# Fitting a helical minibinder to a MYG1 family protein

The site on this MYG1 family protein from Bacillota posed a problem of mixed chemistry. Exposed aromatic rings lay among histidines and charged side chains, mostly on loops, so a binder had to cover greasy surfaces while satisfying the polar groups between them. All structures and effects on binding described here were computed by structure prediction, and none was measured.

Target sequence: MSMQVPKNGFTHGGKFHADDVFSTALLRILRPDFTVTRGFSVPENFDGIVYDIGNGPFDHHAADRAERPNGIPYAAFGLLWKEFGAQLVGENQARLLDENFVQPLDLNDNTGESCLLADAIGGFNPLWDQPQDPDACFARAVDFAQVILENNIEA

Starting binder: MKKERQKRLLKRLRKKVKKIKKNPNNYLIPDDFIDQVKKFLKQKEPFTDKEFLQELLELAKELKKYVPHNDYIQKKLDDLIKRIKKALKQQ

Computed backbone of the complex, before any changes:
Amino acid sequence: MSMQVPKNGFTHGGKFHADDVFSTALLRILRPDFTVTRGFSVPENFDGIVYDIGNGPFDHHAADRAERPNGIPYAAFGLLWKEFGAQLVGENQARLLDENFVQPLDLNDNTGESCLLADAIGGFNPLWDQPQDPDACFARAVDFAQVILENNIEA
Amino acid sequence: MKKERQKRLLKRLRKKVKKIKKNPNNYLIPDDFIDQVKKFLKQKEPFTDKEFLQELLELAKELKKYVPHNDYIQKKLDDLIKRIKKALKQQ
């Protein structure tokens, strides 16, 4: 049986990146009523999917982070795409989208390698010295990323 | 001018460290610091000034002192420090 996306998710707070934004977009495509909580401490016994924090299967901040056979490290988005992508587009297309769309984002997140799409997502963050709602900024970024991801899936 | 770009980056990074010292609860600044240093270390430049790398290392260590209770940022700063130290050894 394929893993199902639960209704609730948890990811890190603070500055967001293409990694956690596209991760959230993917989960929302798979489950339209998906909701996410952002914070710096994963609740004990959290009933949902935890990603990009917490040292679980969808976190990449441990010293022994996974890499693809070509050496490109996984970020949270790549780990989620590895788990869920084929359910959405089939095995062959999931592999192609990993190579052409996901890997550049994962590489940027792990290494700082240049990625214009990641820079665009980063531009949704609030200014550090101004009163802005970072969760509203995150939600706008997720809406933007979801359109892009859906169009790449449907092309 | 490579040295002028390094001077400008250090100036921006020092300003960020001063700002988090004044407002330790703003978690955007530490992540932004980390992102900028990672981006610099990934640039394909033939030469990286050893003195500049040592200054980056000191700033990262200083920043860690101002965010002691954020385990998420601490892990990212630890990884960044390892990357700076690796770059220093390759000089």
């Amino acid at each position: 049986m394929s893993m199902q996306v639960p209704k609730n998710g948890f990811t890190h707070g603070g500055k967001f990146h293409a990694d956690d934004v596209f991760s959230t977009a993917l989960l929302r495509i798979l489950r339209p009523d998906f909701t996410v909580t952002r914070g710096f401490s994963v609740p004990e016994n959290f009933d949902g999917i935890v990603y990009d924090i917490g040292n679980g299967p969808f976190d990449h901040h441990a010293a022994d982070r996974a890499e693809r056979p070509n050496g490109i490290p996984y970020a949270a988005f790549g780990l989620l795409w590895k788990e869920f992508g084929a359910q959405l587009v089939g095995e062959n297309q999931a592999r192609l989208l990993d190579e052409n769309f996901v890997q550049p984002l994962d590489l940027n997140d792990n290494t700082g390698e240049s990625c214009l799409l990641a820079d665009a997502i980063g531009g949704f963050n609030p200014l550090w010295d101004q009163p802005q709602d970072p969760d509203a900024c995150f939600a706008r970024a997720v809406d933007f990323a979801q359109v892009i991801l859906e169009n790449n899936i449907e092309a | 001018m490579k040295k002028e770009r390094q001077k400008r980056l250090l100036k921006r990074l020092r300003k960020k460290v001063k700002k988090i010292k004044k407002n330790p609860n703003n978690y955007l600044i530490p992540d932004d610091f980390i992102d900028q240093v990672k981006k610099f270390l990934k640039q394909k430049e033939p030469f990286t000034d050893k003195e500049f790398l040592q200054e980056l290392l000191e700033l990262a260590k200083e920043l860690k002192k101002y965010v002691p209770h954020n385990d998420y940022i601490q892990k990212k700063l630890d990884d960044l420090i390892k990357r700076i130290k690796k770059a220093l050894k390759q000089q």

The binder presented mainly its second and fourth helices to the site. Each variant was made from the incumbent, the best design so far, and compared with it.

## 1. Tyr72 and Arg83

The first variant had glutamate in place of binder Tyr72 and glutamine in place of Arg83, both in helix 4. The tyrosine had hydrogen-bonded to target His12 and packed against it, Phe40 and Ile53. The arginine had bonded to the backbone of target Asn110, near the like charge of Arg65.

The prediction was that these mutations may render the binder far less potent than the incumbent, which was kept. No reliable pose emerged. Losing a ring from a partly hydrophobic pocket was a plausible cause, but either mutation could have contributed.

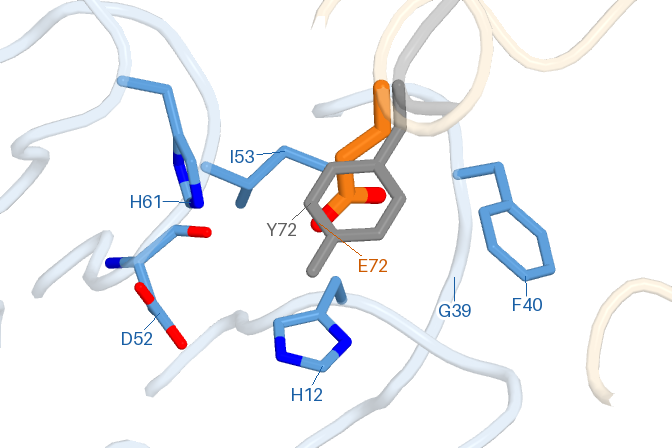
Glutamate (orange) in place of binder Tyr72 (gray), overlaid on the earlier pose, with target residues including His12, Phe40 and Ile53 in blue. Each close-up shows one of several predicted models, with close polar atoms joined by dashes; the text follows the consensus of the predictions, so the two can differ.

## 2. Ile29

Leucine was put in place of binder Ile29, which had rested against target Trp128 from helix 2.

With the incumbent as the baseline, this mutation raised predicted affinity greatly, and the variant took over. Leucine still touched Trp128, while binder Lys38 gained contact with target Thr111, and binder Tyr72 with target His61. Leucine branches farther from the backbone and suits helices better, which may have helped the whole face settle.

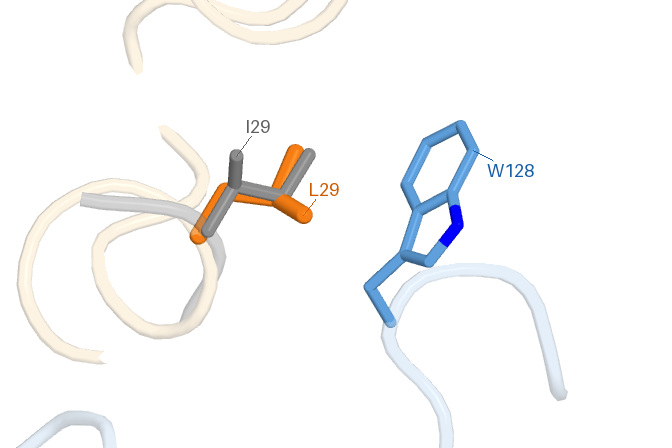
Leucine in place of binder Ile29, beside target Trp128.

## 3. Ala60 and His69

This variant carried valine in place of binder Ala60, in helix 3, and aspartate in place of His69, in a loop. Neither original residue had steadily touched the target.

Against the target, it was predicted to perform worse than the incumbent and was discarded. The new residues made no steady contact either. Binder Asp35 gained packing against target His17, while binder Lys38 left target Thr111. The effect was presumably indirect and could not be assigned to one mutation.

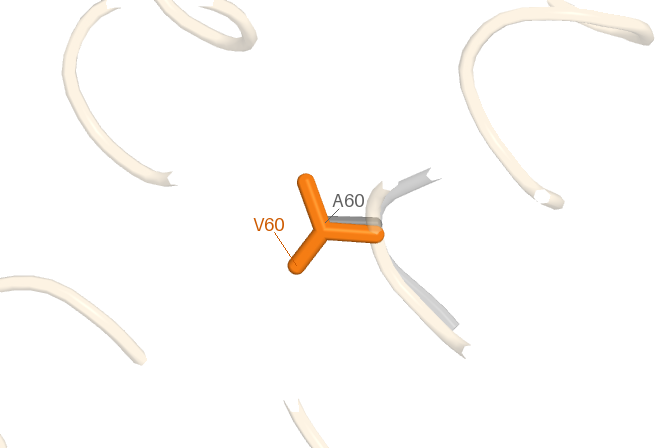
Valine in place of binder Ala60, with no target residue near enough to draw.

## 4. Leu28 and Lys75

Isoleucine went in place of binder Leu28, and arginine in place of Lys75. The leucine had packed against target Lys15 and Pro126, and the lysine had hydrogen-bonded to target Asn55.

Predicted affinity was diminished versus the incumbent, so both mutations were dropped. The old contacts survived, and binder Ile28 and Asn26 gained packing against target Trp128, but binder Lys76 lost target His61. The added contact at one end may not have repaid the loss at the other.

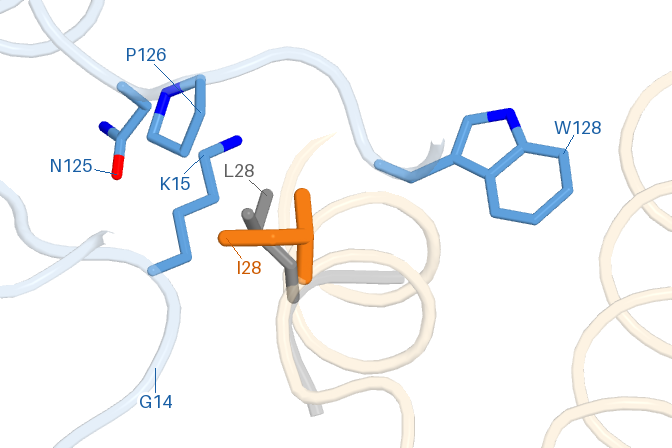
Isoleucine in place of binder Leu28, near target Lys15, Pro126 and Trp128.

## 5. Asp71

Glutamine was introduced in place of binder Asp71, a helix 4 residue with no steady target contact.

Due to this mutation, the modelled interaction was severely undermined, and the incumbent stood. The variant could not be placed with confidence, and lost contacts offered no explanation. Aspartate often stabilizes the start of a helix, so it may have supported the neighbouring Tyr72.

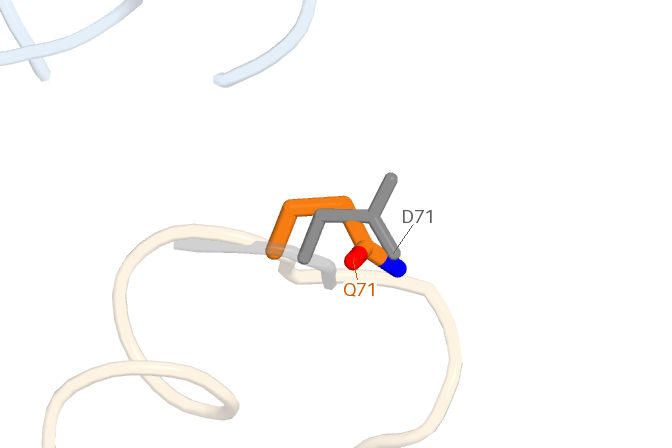
Glutamine in place of binder Asp71, overlaid on the earlier pose, with no target residue near enough to draw.

## 6. Leu28 and Asp32

Here glutamine stood in place of binder Leu28, and glutamate in place of Asp32. The leucine had lain against target Pro126 and Lys15, and the aspartate had formed a salt bridge with that lysine.

Modelling suggested that the pair may render the binder much less potent than the incumbent, and it was rejected. No dependable pose was found. A polar amide may have suited the nonpolar contact poorly, or the longer acid may have misaligned the salt bridge.

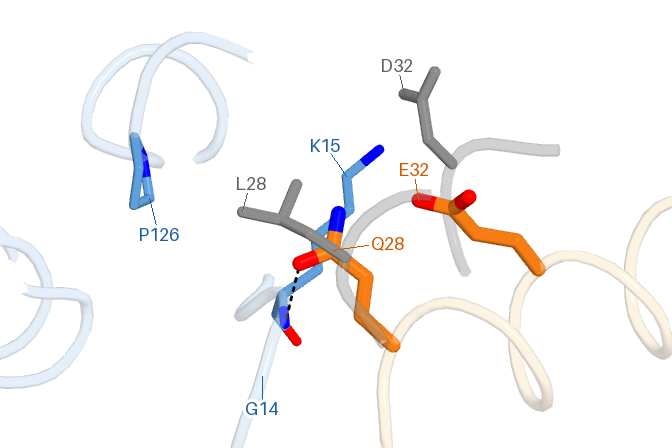
Glutamine and glutamate in place of binder Leu28 and Asp32, with target Gly14, Lys15 and Pro126.

## 7. Arg83

Histidine was tried in place of binder Arg83, which had bonded to the backbone of target Asn110 while lying close to Arg65.

Relative to the incumbent, the mutation sharply lowered predicted affinity and was not kept. The pose became uncertain. Arginine's reach to the target backbone apparently mattered more than any charge repulsion, a reading also consistent with the shorter glutamine in variant 1.

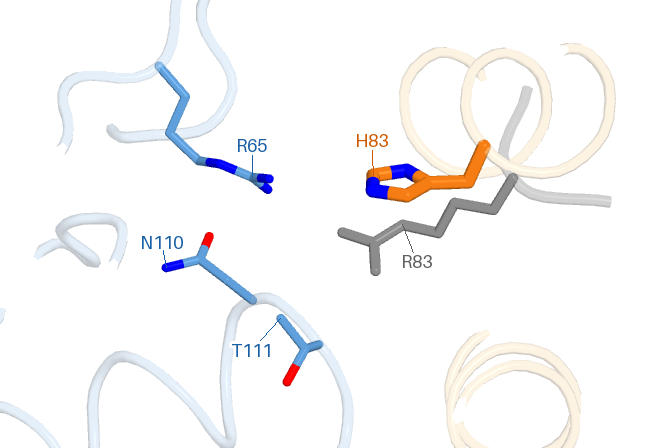
Histidine in place of binder Arg83, near target Arg65, Asn110 and Thr111.

## 8. Asn23

This variant had histidine in place of binder Asn23, a loop residue that had only grazed target Trp128.

It was predicted to perform far worse against the target than the incumbent, which remained. Histidine did pack against Trp128, but binder Lys38 lost target Thr111 and binder Lys76 lost target His61. The bulkier ring may have shifted the binder at the expense of distant contacts.

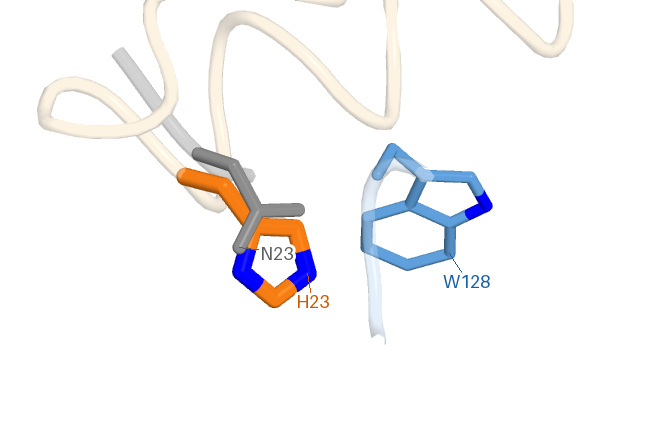
Histidine in place of binder Asn23, beside target Trp128.

## 9. Lys39

Alanine was put in place of binder Lys39, in helix 2, which had brushed target Gly112 and Asp119.

Computed affinity fell far below the incumbent's, and the lysine stayed. No convincing pose resulted. Such light contacts hardly explained the loss, although longer-range attraction to Asp119 may have mattered.

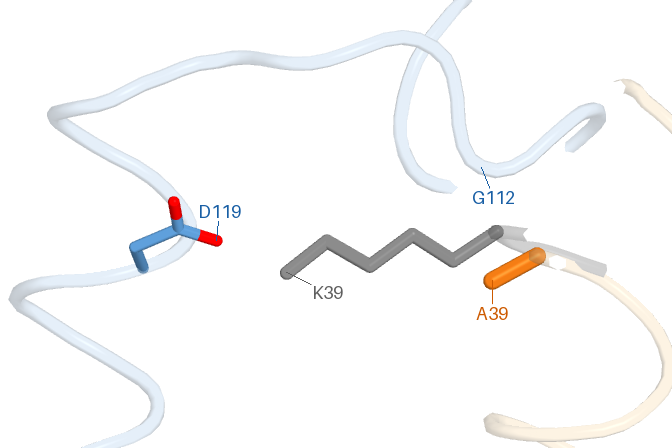
Alanine in place of binder Lys39, near target Gly112 and Asp119.

## 10. Lys42

One helical turn farther along, alanine went in place of binder Lys42, which had packed against target Thr111, Gly112 and Glu113.

Due to this mutation, the predicted interaction was reinforced, and the variant became the incumbent. Alanine touched only Gly112, and binder Lys44 formed a salt bridge with target Glu113. Binder Arg83 moved away from target Arg65 and Asn110 to pack against Thr111 and bond to its backbone, while binder Lys38 lost its contact there. The smaller side chain probably made room for this rearrangement.

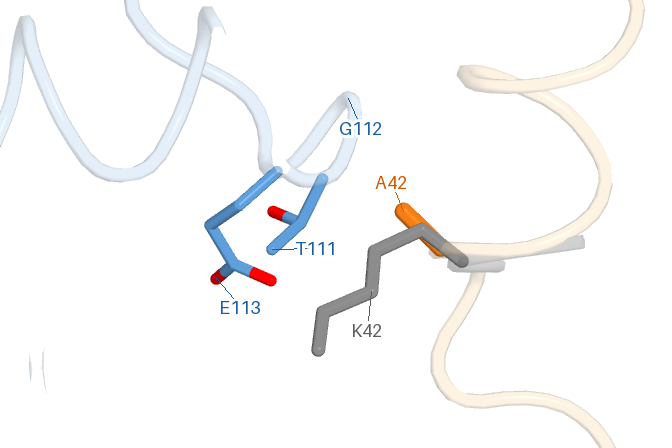
Alanine in place of binder Lys42, near target Thr111, Gly112 and Glu113.

## 11. Lys19

Leucine was tried in place of binder Lys19, which had leaned on target Trp128 from helix 1.

Against the target, the variant was predicted to perform about on par with the incumbent and did not replace it. Leucine also packed against Trp128, suggesting that a hydrocarbon surface sufficed here, with or without a charge.

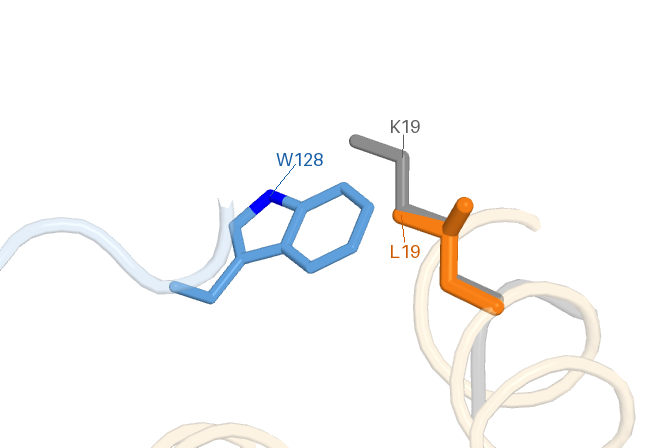
Leucine in place of binder Lys19, beside target Trp128.

## 12. Lys76

Methionine stood in place of binder Lys76, which had packed against target His61 from helix 4.

With the incumbent as the baseline, the mutation greatly lowered expected affinity and was abandoned. Methionine scarcely reached His61, although binder Asn26 and Leu28 gained packing against target Trp128, and binder Asp31 bonded to the backbone of target Lys15. The similar length of the two side chains suggested that lysine's charged tip mattered.

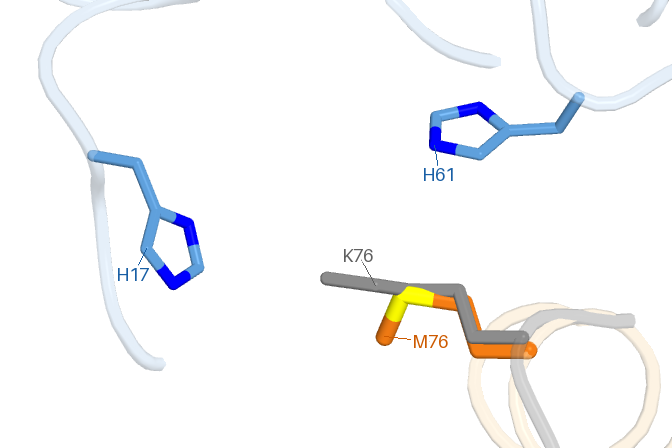
Methionine in place of binder Lys76, near target His17 and His61.

## 13. Tyr72

Arginine was introduced in place of binder Tyr72, which had hydrogen-bonded to target His12 and packed against it, Phe40, Ile53 and His61.

The mutation was predicted to leave the binder far less potent than the incumbent, so tyrosine was retained. Arginine held only His12. Binder Asn70 lost target Phe40 and binder Lys76 lost target His61, though binder Leu28 reached target Trp128. As with glutamate in variant 1, a flexible, charged chain probably could not fill the pocket as the ring had.

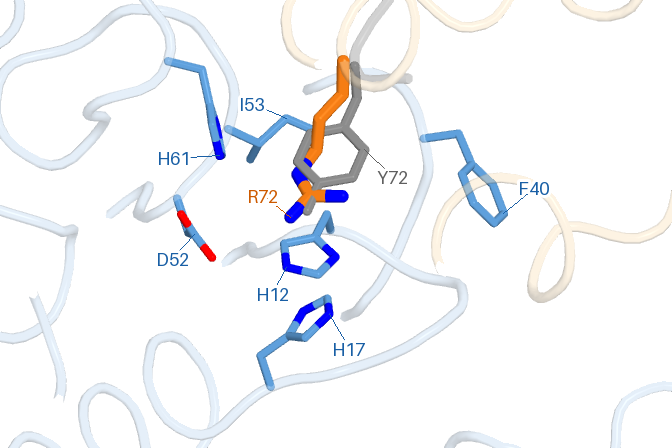
Arginine in place of binder Tyr72, among target His12, Phe40, Ile53 and His61.

## 14. Asn70

Glutamate went in place of binder Asn70, a loop residue that had rested on target Phe40.

Predicted affinity was diminished versus the incumbent, which was kept. The Phe40 contact persisted and binder Leu28 gained target Trp128, so the contacts did not explain the decline. A negative charge may have been unwelcome beside the aromatic ring.

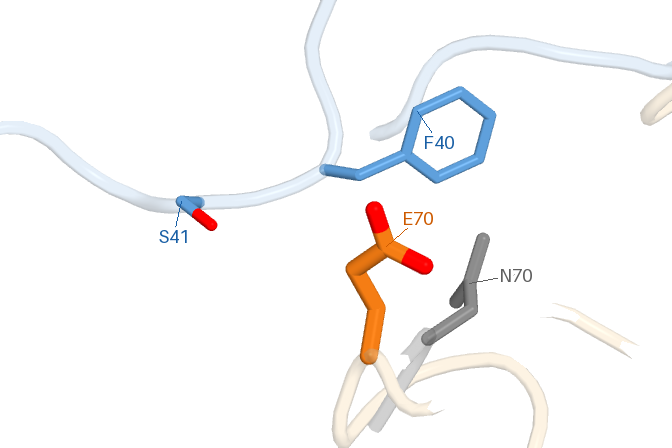
Glutamate in place of binder Asn70, near target Phe40 and Ser41.

## 15. Leu28 and Lys82

This variant had phenylalanine in place of binder Leu28 and arginine in place of Lys82. The leucine had packed against target Lys15 and Pro126, while the lysine had made no steady contact.

Due to these mutations, the modelled interaction was strengthened, and both were carried forward. Phenylalanine kept Lys15 and exchanged Pro126 for Asn125 and Trp128. Arginine reached target Ala63, though near the like charge of Arg65. Binder Lys38 regained target Thr111, and binder Lys75 met target His61. Broader aromatic packing may have helped, but neither mutation was tested alone.

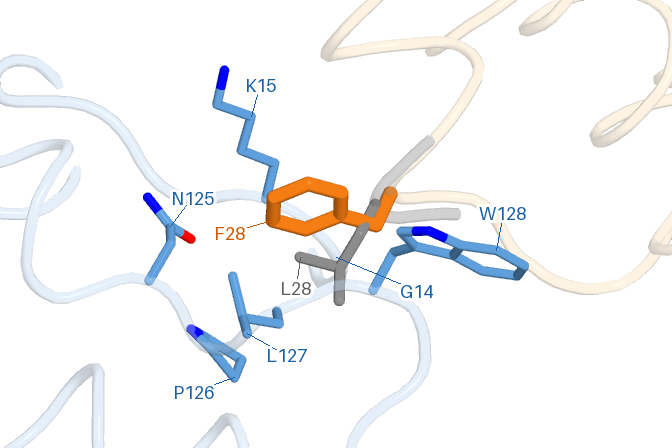
Phenylalanine in place of binder Leu28, near target Lys15, Asn125, Pro126 and Trp128.

## The resulting design

Variant 15 was the best overall, combining binder Phe28, Leu29, Ala42 and Arg82. It had a confidently modelled interface and was predicted to bind far better than the starting design.

Final binder: MKKERQKRLLKRLRKKVKKIKKNPNNYFLPDDFIDQVKKFLAQKEPFTDKEFLQELLELAKELKKYVPHNDYIQKKLDDLIRRIKKALKQQ

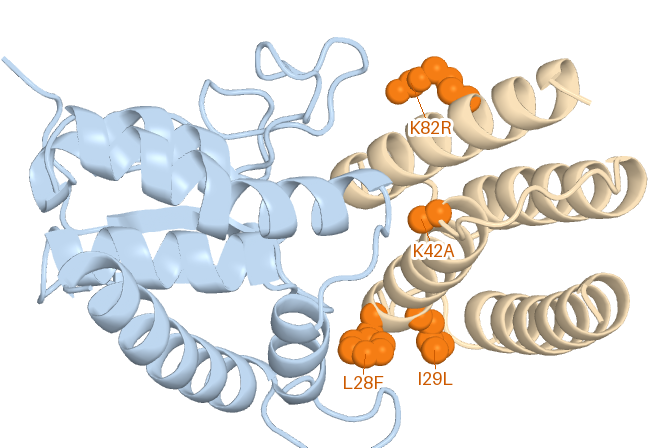
The final complex, with the target in pale blue, the binder in pale orange and the mutated side chains as orange spheres.

## What the target wanted

The predictions favored nonpolar packing around target Trp128, with leucine at binder position 29 and phenylalanine at 28, the latter tested only alongside Arg82. Position 19 accepted lysine or leucine. Nearby, binder Asp32 and Asp35 paired with target Lys15, while the target loop around Gly112 favored a small alanine at binder position 42.

On helix 4, they favored tyrosine at 72 for the pocket formed by target His12, Phe40, Ile53 and His61, lysine at 76 against His61, and a long arginine at 83 to reach the target backbone. Binder Lys75 bonded to target Asn55, and binder Asp79 paired with target Arg65.

The predictions disfavored charged replacements for binder Tyr72, glutamate at 70 and histidine at 23. They also argued for keeping binder Lys39 and Asp71, despite their scant contact. Extra packing on target Trp128 was no guarantee of better predicted binding, particularly when the hold on target His61 loosened.